Antibody Fv variants against the GTPase-activating protein rrc-1

The surface that this antibody Fv covers on rrc-1, a GTPase-activating protein from Caenorhabditis elegans, is made of helices and their adjoining loops. It combines positively charged side chains on one helix, an exposed isoleucine in the preceding loop, and a nearby stretch of aromatic and charged residues.

Target sequence: LELTDLYMRTGKKVPVIVEKCCASIEDQGIVTGIYRQCGIQSNIQRLRAKFDSGAEPDLHEFGQRDIYSVSSLLKQYFRQLPNPLFTYQAYPKLIEAFEKEDSLSEKVESLRFSLETMPEAHYRTAKFLMEHLTRLCKSKSLTDMTSKNLAIVWSPNLFRPPPTLNGADTHLLSGLNVHTAICDFFIENSESLF

Starting Fv: VH: QVQLVQSGSELKKPGASVKVSCKASGYTFTDYYMNWVRQAPGQGLEWMGEIDTDTGKPNYADDFTGRFVFSLDTSVSTAYLQISSLKAEDTAVYYCARDDFWDLGFYFDYWGQGTLVTVSS VL: DIVMTQSPDSLAVSLGERATINCKSSQSVLHQPNNKNYLAWYQQKPGQPPKLLIYWASTRESGVPDRFSGSGSGTDFTLTISSLQAEDVAVYYCQQYYSFITFGQGTKLEIK

A model of the two together, with the target as the first chain:
């Protein structure tokens, strides 16, 4: 289900699954390797089914037993979006703005402009997620997860080049490398970008 | 006094259908997943899948994604297994068994007594 | 799927002696972040449903006699009956619940 369609159906700009998982992780997920360590597939599948049915499960008991399934579920949710969080449409503009050789303030302004072209559900959810990850970085001494570490595990779930994007210039990039770098930049600069 | 009481044995011909019931008592039915486990004569245990008693959503093991349907009637705390287009190889004892979703241990603390389904011409 | 293999397929043990049943998984059922082994043991007597004995590899279910114990980690697990009683004649199954659910093929325990 696309984010914009979910917003139209529910009136919520940020999906319930995103809100609940982020809250659970900030409450119970200040643990070693959060988002890096994998959860248990059976737990992830049962929890996903609860959310897909329209239930709003209280994650307190679940997180006490397997918080890594909560974090894995959240990554899976974003990976499975038909239009990725930062959208196919904004992707080329975001990459171009990020790779341009200019000052930090010029880079932030360009990225902010490109982010604001996204549909509101995408923009609001991206803001929510990046701010969550920024807050989580404050606990890196407990989690062993710096902004760079979070970007490594998160970027594959957030960025996909458009399927029609061909040619040497965009597909010849070390795509994983630039996706990690831009994700790290978003986490480090979320307050100025959103 | 948790109890899972299943319907009686069934004798069917190939091509028929059967519906096995599992009535729960002594606990809050919707707090636990219901599971179905098959045991062919002289053979081991085979997990067939589960159903979320709160939402009614089933999840079938790969080998059971066809002729097998799980369903519920929560007003009487009962789970059902329906097998269509019965084959001789469906001859088995079928068990219901519960597990606590929130415990996250997919082990089965209470089992029904089993229902023998015999398929023969 | 995680394949669970029990050994032996059957064994005969004298009353009062120690019985040992092994279970091996095709991949680890230890979830390292919580340090739990997702493994259970069941006893099934003739004409009866299975009965839960052990979960989390080594935790005894309420009402199960102390002579039953579980041990092992990762891929190798053992159910031990320290002093076999006549009522312990049954088939014993291990079950993993790390990734969905699979059972071992069973081990038949008899009195020698």
């Amino acid at each position: 289900l696309e984010l914009t369609d979910l917003y139209m159906r529910t009136g919520k700009k940020v999906p319930v699954i995103v809100e609940k998982c982020c809250a659970s992780i900030e409450d119970q997920g200040i643990v070693t390797g959060i988002y890096r360590q994998c959860g248990i597939q059976s737990n992830i599948q049962r929890l996903r089914a609860k959310f897909d049915s329209g239930a709003e499960p209280d994650l307190h008991e679940f997180g006490q037993r397997d918080i890594y399934s909560v974090s894995s579920l959240l990554k899976q949710y974003f990976r499975q979006l038909p239009n990725p969080l930062f959208t196919y449409q904004a992707y080329p503009k975001l990459i171009e703005a990020f790779e341009k050789e200019d000052s930090l303030s010029e880079k932030v302004e360009s990225l902010r402009f490109s982010l604001e072209t996204m549909p509101e559900a995408h923009y609001r959810t991206a803001k929510f997620l990046m701010e969550h990850l920024t807050r989580l970085c404050k606990s890196k001494s407990l989690t062993d997860m710096t902004s760079k570490n979070l970007a490594i595990v998160w970027s594959p779930n957030l960025f996909r080049p458009p399927p029609t994007l061909n040619g040497a210039d965009t597909h010849l990039l070390s795509g994983l490398n630039v996706h990690t770098a831009i994700c790290d930049f978003f986490i480090e600069n979320s307050e100025s970008l959103f | 006094q948790v109890q899972l009481v299943q319907s009686g044995s069934e004798l069917k011909k190939p091509g028929a259908s059967v519906k096995v019931s599992c009535k729960a008592s002594g606990y809050t039915f919707t707090d636990y997943y219901m599971n179905w486990v098959r045991q062919a004569p002289g053979q081991g245990l085979e997990w067939m899948g589960e159903i979320d008693t709160d939402t009614g959503k089933p999840n079938y093991a790969d080998d059971f994604t066809g002729r097998f349907v799980f369903s519920l009637d929560t007003s009487v705390s009962t789970a059902y297994l329906q097998i269509s287009s019965l084959k001789a190889e469906d001859t088995a004892v079928y068990y219901c068994a519960r597990d606590d979703f929130w415990d996250l241990g997919f082990y089965f603390d209470y089992w029904g007594q089993g229902t023998l389904v015999t398929v023969s011409s | 799927d995680i394949v669970m293999t029990q050994s032996p397929d059957s064994l005969a043990v004298s009353l009062g002696e120690r019985a040992t049943i092994n279970c091996k998984s095709s991949q680890s059922v230890l979830h390292q972040p919580n340090n739990k082994n997702y493994l259970a043991w069941y006893q099934q007597k003739p004409g009866q449903p299975p009965k839960l004995l052990i979960y989390w590899a080594s935790t005894r279910e309420s009402g199960v006699p102390d002579r039953f114990s579980g041990s092992g980690s990762g891929t190798d697990f053992t159910l031990t009956i320290s002093s076999l009683q006549a009522e312990d004649v049954a088939v014993y199954y291990c079950q993993q619940y790390y990734s969905f659910i699979t059972f071992g093929q069973g081990t038949k325990l008899e009195i020698k």

Binder residues carry H: for the heavy chain or L: for the light chain, and target residues have no prefix. Numbering runs sequentially along each chain and follows no antibody scheme. All structures and outcomes here come from computation, and none from laboratory measurement. Each trial is compared with the template, meaning the best design so far.

The first trial puts glutamine in place of L:His31, in CDR-L1, and predicted binding is essentially unchanged. The histidine rests against Gly39 and Ile40 in the target's loop. Glutamine keeps Ile40, gives up Gly39 and forms a hydrogen bond to Asp66, while elsewhere the backbone of L:Phe100 loses its hydrogen bond to Ser42. Gains and losses may roughly cancel, and the starting design remains the template.

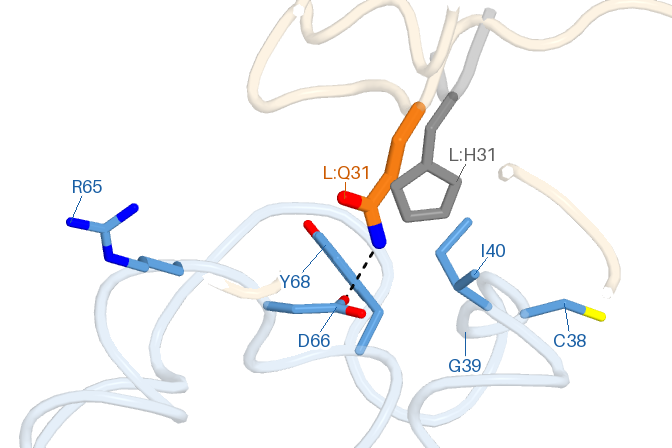
Glutamine in place of L:His31, with the old side chain gray, the new one orange, and target residues including Gly39, Ile40 and Asp66 blue. Here and below, any dashes link polar atoms that lie close in one sampled model; a bond that most other predictions lack is treated as absent in the text.

Arginine in place of L:His31 is predicted to impair binding. Whereas histidine sits on Gly39 and Ile40, this variant cannot be placed reliably, so no new contacts are available to explain the result. A long, positively charged side chain may fit poorly against this loop. The replacement is dropped.

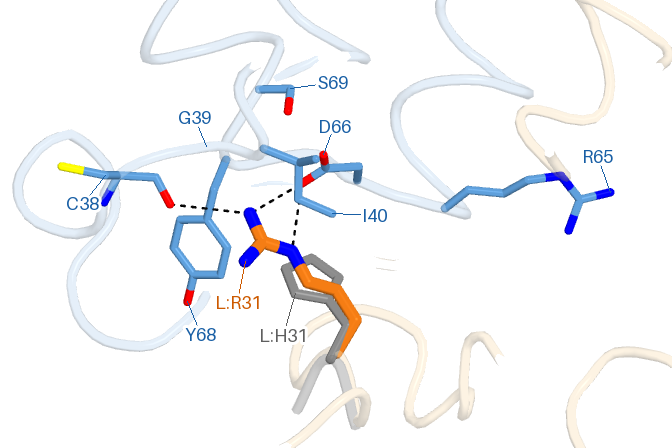
Arginine in place of L:His31 near Gly39, Ile40, Arg65 and Asp66, with the old binder superimposed on the new pose.

With glutamate in place of H:Tyr33, in CDR-H1, the modelled interaction stays about as strong. The tyrosine lies against Arg46, whereas glutamate forms a salt bridge with Lys50. Meanwhile H:Asp54 loses its own bridge to that lysine, which suggests that one acidic partner largely stands in for another. The template keeps its tyrosine.

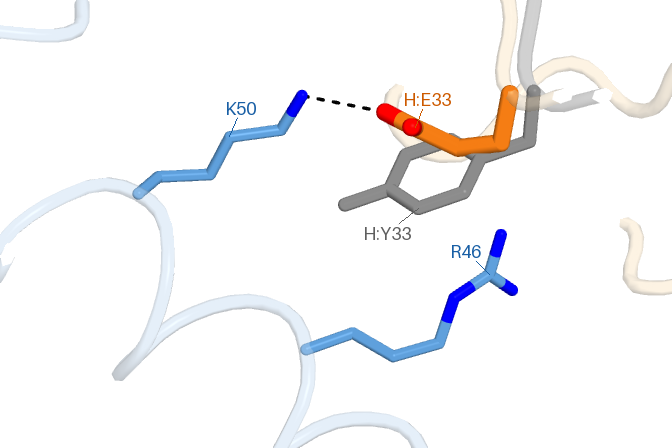
Glutamate in place of H:Tyr33, beside Arg46 and Lys50.

Tyrosine in place of L:His31 is predicted to boost binding greatly. The new side chain keeps histidine's contacts with Gly39 and Ile40 and also reaches Asp66, touching it and forming a hydrogen bond, although H:Leu104 loses contact with that aspartate. Tyrosine seems to unite what histidine and glutamine offer separately: a ring to cover the loop and a donor for the carboxylate. This variant becomes the template.

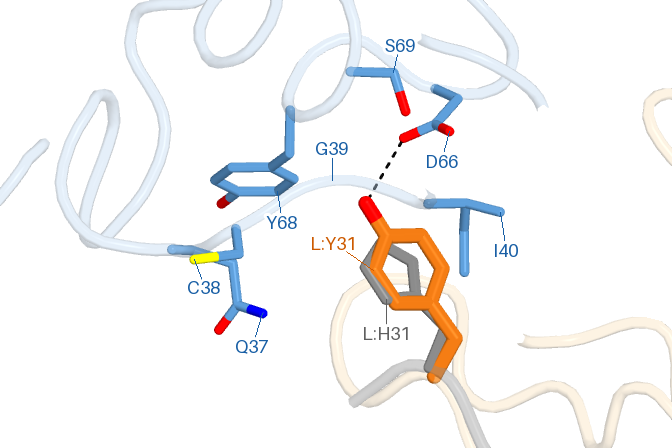
Tyrosine in place of L:His31, with Gly39, Ile40, Asp66 and neighbouring target residues.

Glutamate in place of H:Tyr33, tried on this new template, leaves predicted binding about level. Contact with Arg46 is again exchanged for a salt bridge to Lys50. Nearby, H:Phe101 and H:Trp102 pick up Leu47, but H:Trp102 loses Glu61 and its backbone hydrogen bond to Arg65. The added charge appears to redistribute contacts without net benefit, and it is not kept.

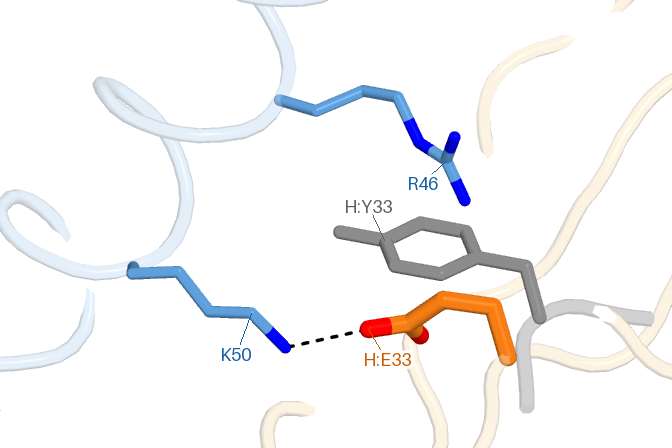
Arg46 and Lys50 of the target, with glutamate in place of H:Tyr33.

With methionine in place of L:Phe100, in CDR-L3, the modelled interaction gets much weaker. Phenylalanine leans on Gln41 and Gln45, and its backbone forms a hydrogen bond to Ser42. The methionine variant has no dependable bound arrangement, so the idea that a flexible chain cannot substitute for a flat ring here is only an inference. The template stands.

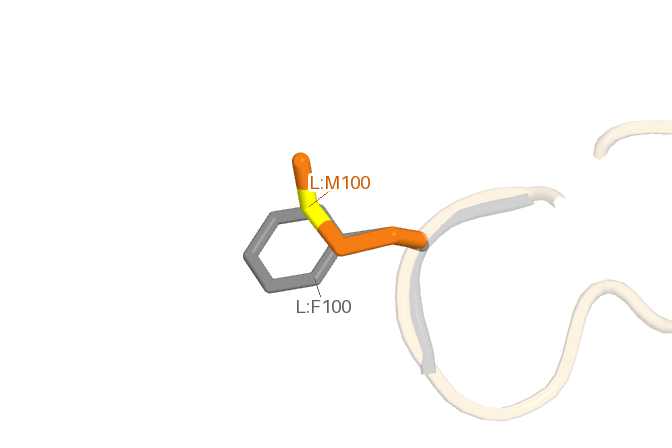
Methionine in place of L:Phe100, with the old binder overlaid on the new pose and no target residue close enough to draw.

The variant with tryptophan in place of L:Phe100 is expected to be a stronger binder. The Gln41 contact and the backbone hydrogen bond to Ser42 go, but tryptophan lies against both Ser42 and Gln45 and forms a hydrogen bond to the latter. An indole offers a broad face together with an NH donor, which plausibly suits this polar part of the helix. The replacement joins L:Tyr31 in the template.

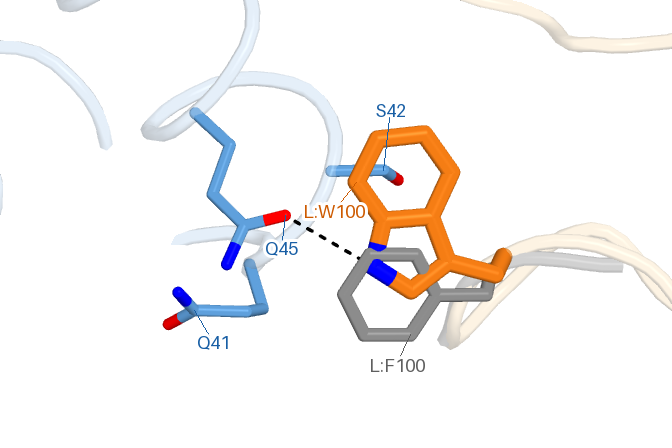
Tryptophan in place of L:Phe100, next to Gln41, Ser42 and Gln45.

The next trial pairs tryptophan in place of H:Phe106, in CDR-H3, with threonine in place of L:Trp100, and predicted binding is sharply reduced. H:Trp106 touches Ser42 and Arg46 just as phenylalanine does. The small L:Thr100 makes no lasting contact with the target, so the indole's hold on Ser42 and Gln45 is gone. That loss is a likely contributor, though the trial cannot separate the two effects. Neither replacement is carried forward.

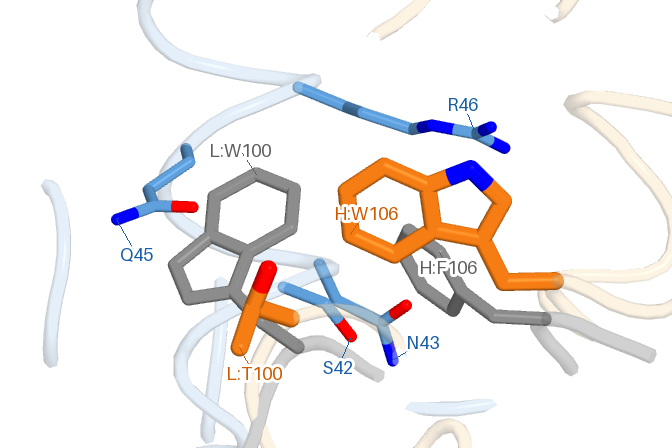
Tryptophan in place of H:Phe106 and threonine in place of L:Trp100, with Ser42, Asn43, Gln45 and Arg46.

Tyrosine in place of L:Pro33 and methionine in place of L:Tyr98 are together predicted to diminish binding slightly. In CDR-L1, proline touches Gln37 and Tyr68, while the larger tyrosine spreads across Val31 and the stretch from Arg65 to Tyr68 and forms a hydrogen bond to the Gly63 backbone. In CDR-L3, methionine preserves the contact with Ile40. H:Trp102 loses its backbone hydrogen bond to Arg65, but on the whole the contacts do not explain the decline. Giving up proline's rigidity or the ring at L:98 might carry a cost. The template is retained.

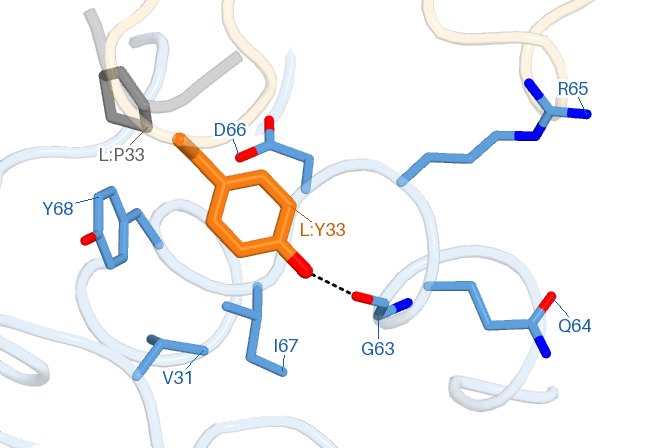
Tyrosine in place of L:Pro33, with Val31 and the target stretch from Gly63 to Tyr68.

With aspartate in place of H:Phe106 and leucine in place of L:Tyr31, the design is expected to be a far weaker binder. In the template these rings cover Ser42 and Arg46, and Gly39, Ile40 and Asp66, respectively. The variant's placement is too uncertain to yield contacts. Leucine's side chain cannot form a hydrogen bond to Asp66, and burying an aspartate may be costly, so either or both could be responsible. Both are discarded.

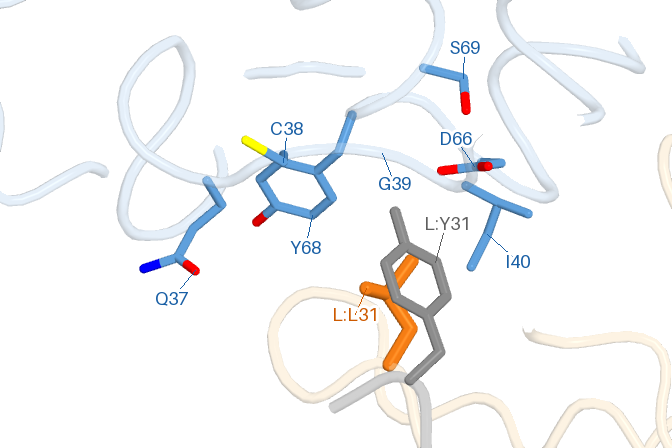
Leucine in place of L:Tyr31, with target residues including Gly39, Ile40 and Asp66.

Tyrosine in place of both H:Trp102 and H:Phe106, in CDR-H3, is predicted to improve binding. The tryptophan touches Glu61 and makes a backbone hydrogen bond to Arg65, whereas H:Tyr102 lies along Asp58, Glu61 and Phe62 and bonds to the Asp58 backbone. H:Tyr106 keeps phenylalanine's contacts with Ser42 and Arg46 and adds hydrogen bonds to the backbone of Ser42 and Asn43 and to the Asn43 side chain. Both hydroxyls appear to find polar partners while the rings stay packed, but neither replacement can be credited alone. The pair enters the template.

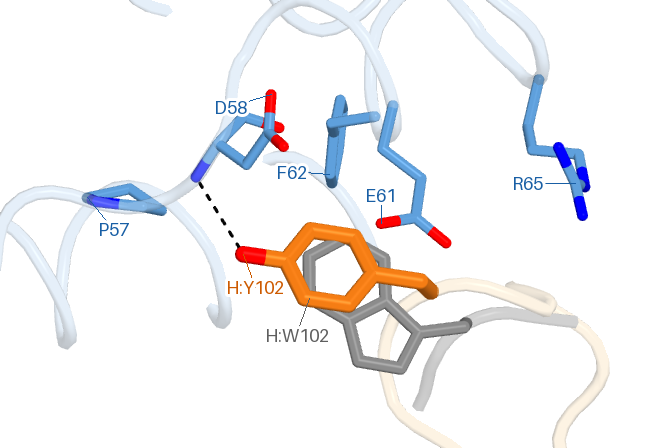
Tyrosine in place of H:Trp102, among Pro57, Asp58, Glu61, Phe62 and Arg65.

Glutamine in place of L:Tyr31 makes the modelled interaction weaker. It still touches Ile40 and forms a hydrogen bond to Asp66, but lacks the ring's close fit against Gly39 and Asp66, and L:Pro33 slips off Gln37. As in the first trial, the hydrogen bond alone seems insufficient to give an advantage. Tyrosine stays.

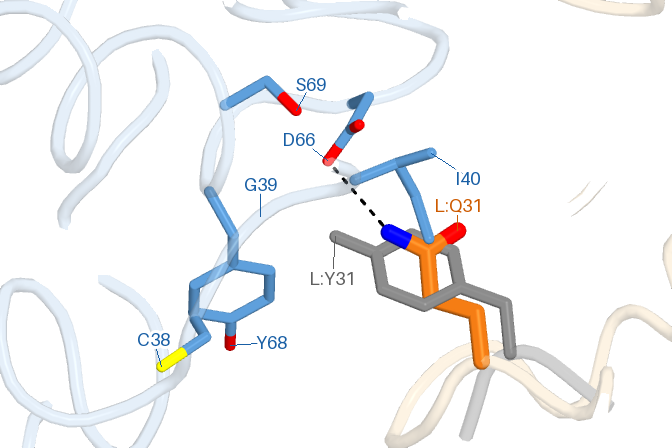
Glutamine in place of L:Tyr31, near Gly39, Ile40, Asp66 and Tyr68.

With glutamine in place of L:Trp100, predicted binding is reduced. In this template tryptophan spans Ser42, Gln45 and Arg46 and forms a hydrogen bond to Gln45. Glutamine could donate a similar bond in principle, yet it settles on no target residue, and L:Tyr98 also loses Ile40. The rigid ring is probably what holds the donor in position. The template keeps tryptophan.

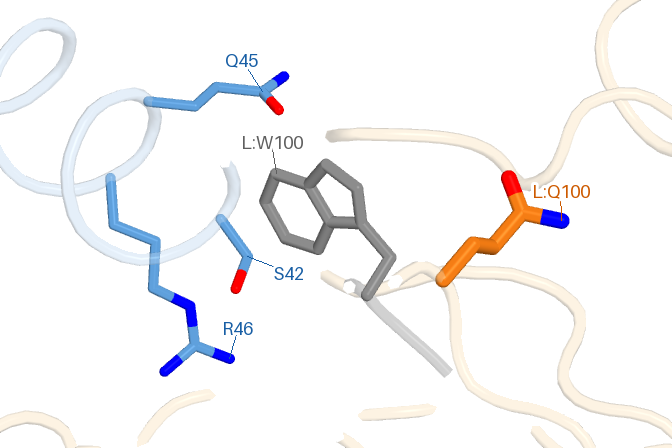
Glutamine in place of L:Trp100, with Ser42, Gln45 and Arg46.

Asparagine in place of H:Tyr102, combined with glutamine in place of L:Trp100, is predicted to impair binding severely. H:Asn102 makes only a backbone hydrogen bond to Arg65, leaving Asp58, Glu61 and Phe62 without the tyrosine ring. L:Gln100 merely grazes Ser42 and misses Gln45 and Arg46. Because the drop exceeds that for the glutamine alone, losing H:Tyr102 probably adds a cost of its own. Neither replacement is adopted.

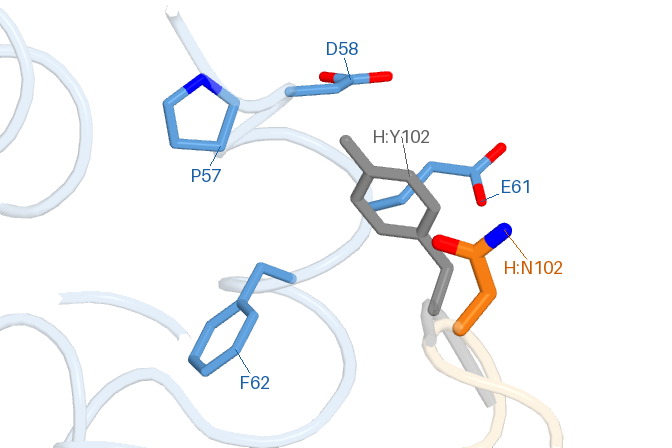
Asparagine in place of H:Tyr102, with Pro57, Asp58, Glu61 and Phe62.

The best design of the series carries L:Tyr31, L:Trp100, H:Tyr102 and H:Tyr106. It is expected to be a much stronger binder than the starting Fv, and its interface is modelled with confidence.

Final Fv: VH: QVQLVQSGSELKKPGASVKVSCKASGYTFTDYYMNWVRQAPGQGLEWMGEIDTDTGKPNYADDFTGRFVFSLDTSVSTAYLQISSLKAEDTAVYYCARDDFYDLGYYFDYWGQGTLVTVSS VL: DIVMTQSPDSLAVSLGERATINCKSSQSVLYQPNNKNYLAWYQQKPGQPPKLLIYWASTRESGVPDRFSGSGSGTDFTLTISSLQAEDVAVYYCQQYYSWITFGQGTKLEIK

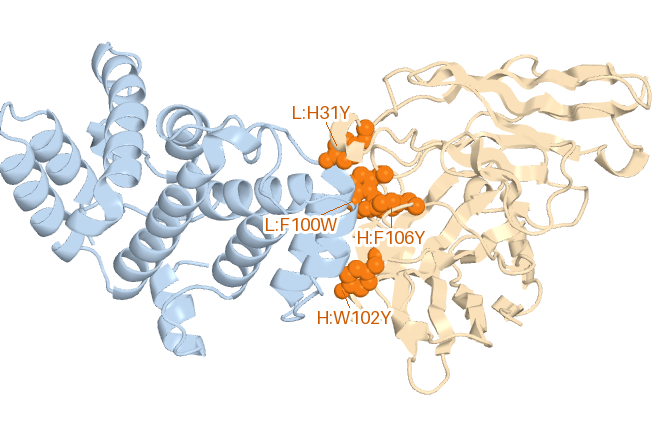
The whole final complex, with the target pale blue, the binder pale orange, and side chains that differ from the start as orange spheres.

Against this surface, the predictions favor aromatic side chains that can also donate a hydrogen bond. They prefer tyrosine at L:31 to cover Gly39 and Ile40 and reach Asp66, and tryptophan at L:100 against Ser42, Gln45 and Arg46. Tyrosines at H:102 and H:106, favored as a pair, bond to the target backbone at Asp58 and at Ser42 and Asn43.

Several supporting residues are never varied, so their roles rest on modelled contacts alone. The acidic H:Glu50 and H:Asp99 pair with Arg46, and H:Asp52 and H:Asp54 with Lys50. The hydrophobic H:Phe101 and H:Leu104 meet Phe62, and L:Tyr38 helps enclose Ile40.

The predictions argue against trading the key rings for flexible or small side chains, notably arginine or glutamine at L:31, methionine or glutamine at L:100, and probably asparagine at H:102. Threonine at L:100, leucine at L:31, aspartate or tryptophan at H:106 and, mildly, tyrosine at L:33 and methionine at L:98 are disfavored in the pairs tried, with their separate effects unknown. Another acid at H:33 brings no predicted gain. The favored design keeps its rings against the target and gives their polar groups a partner.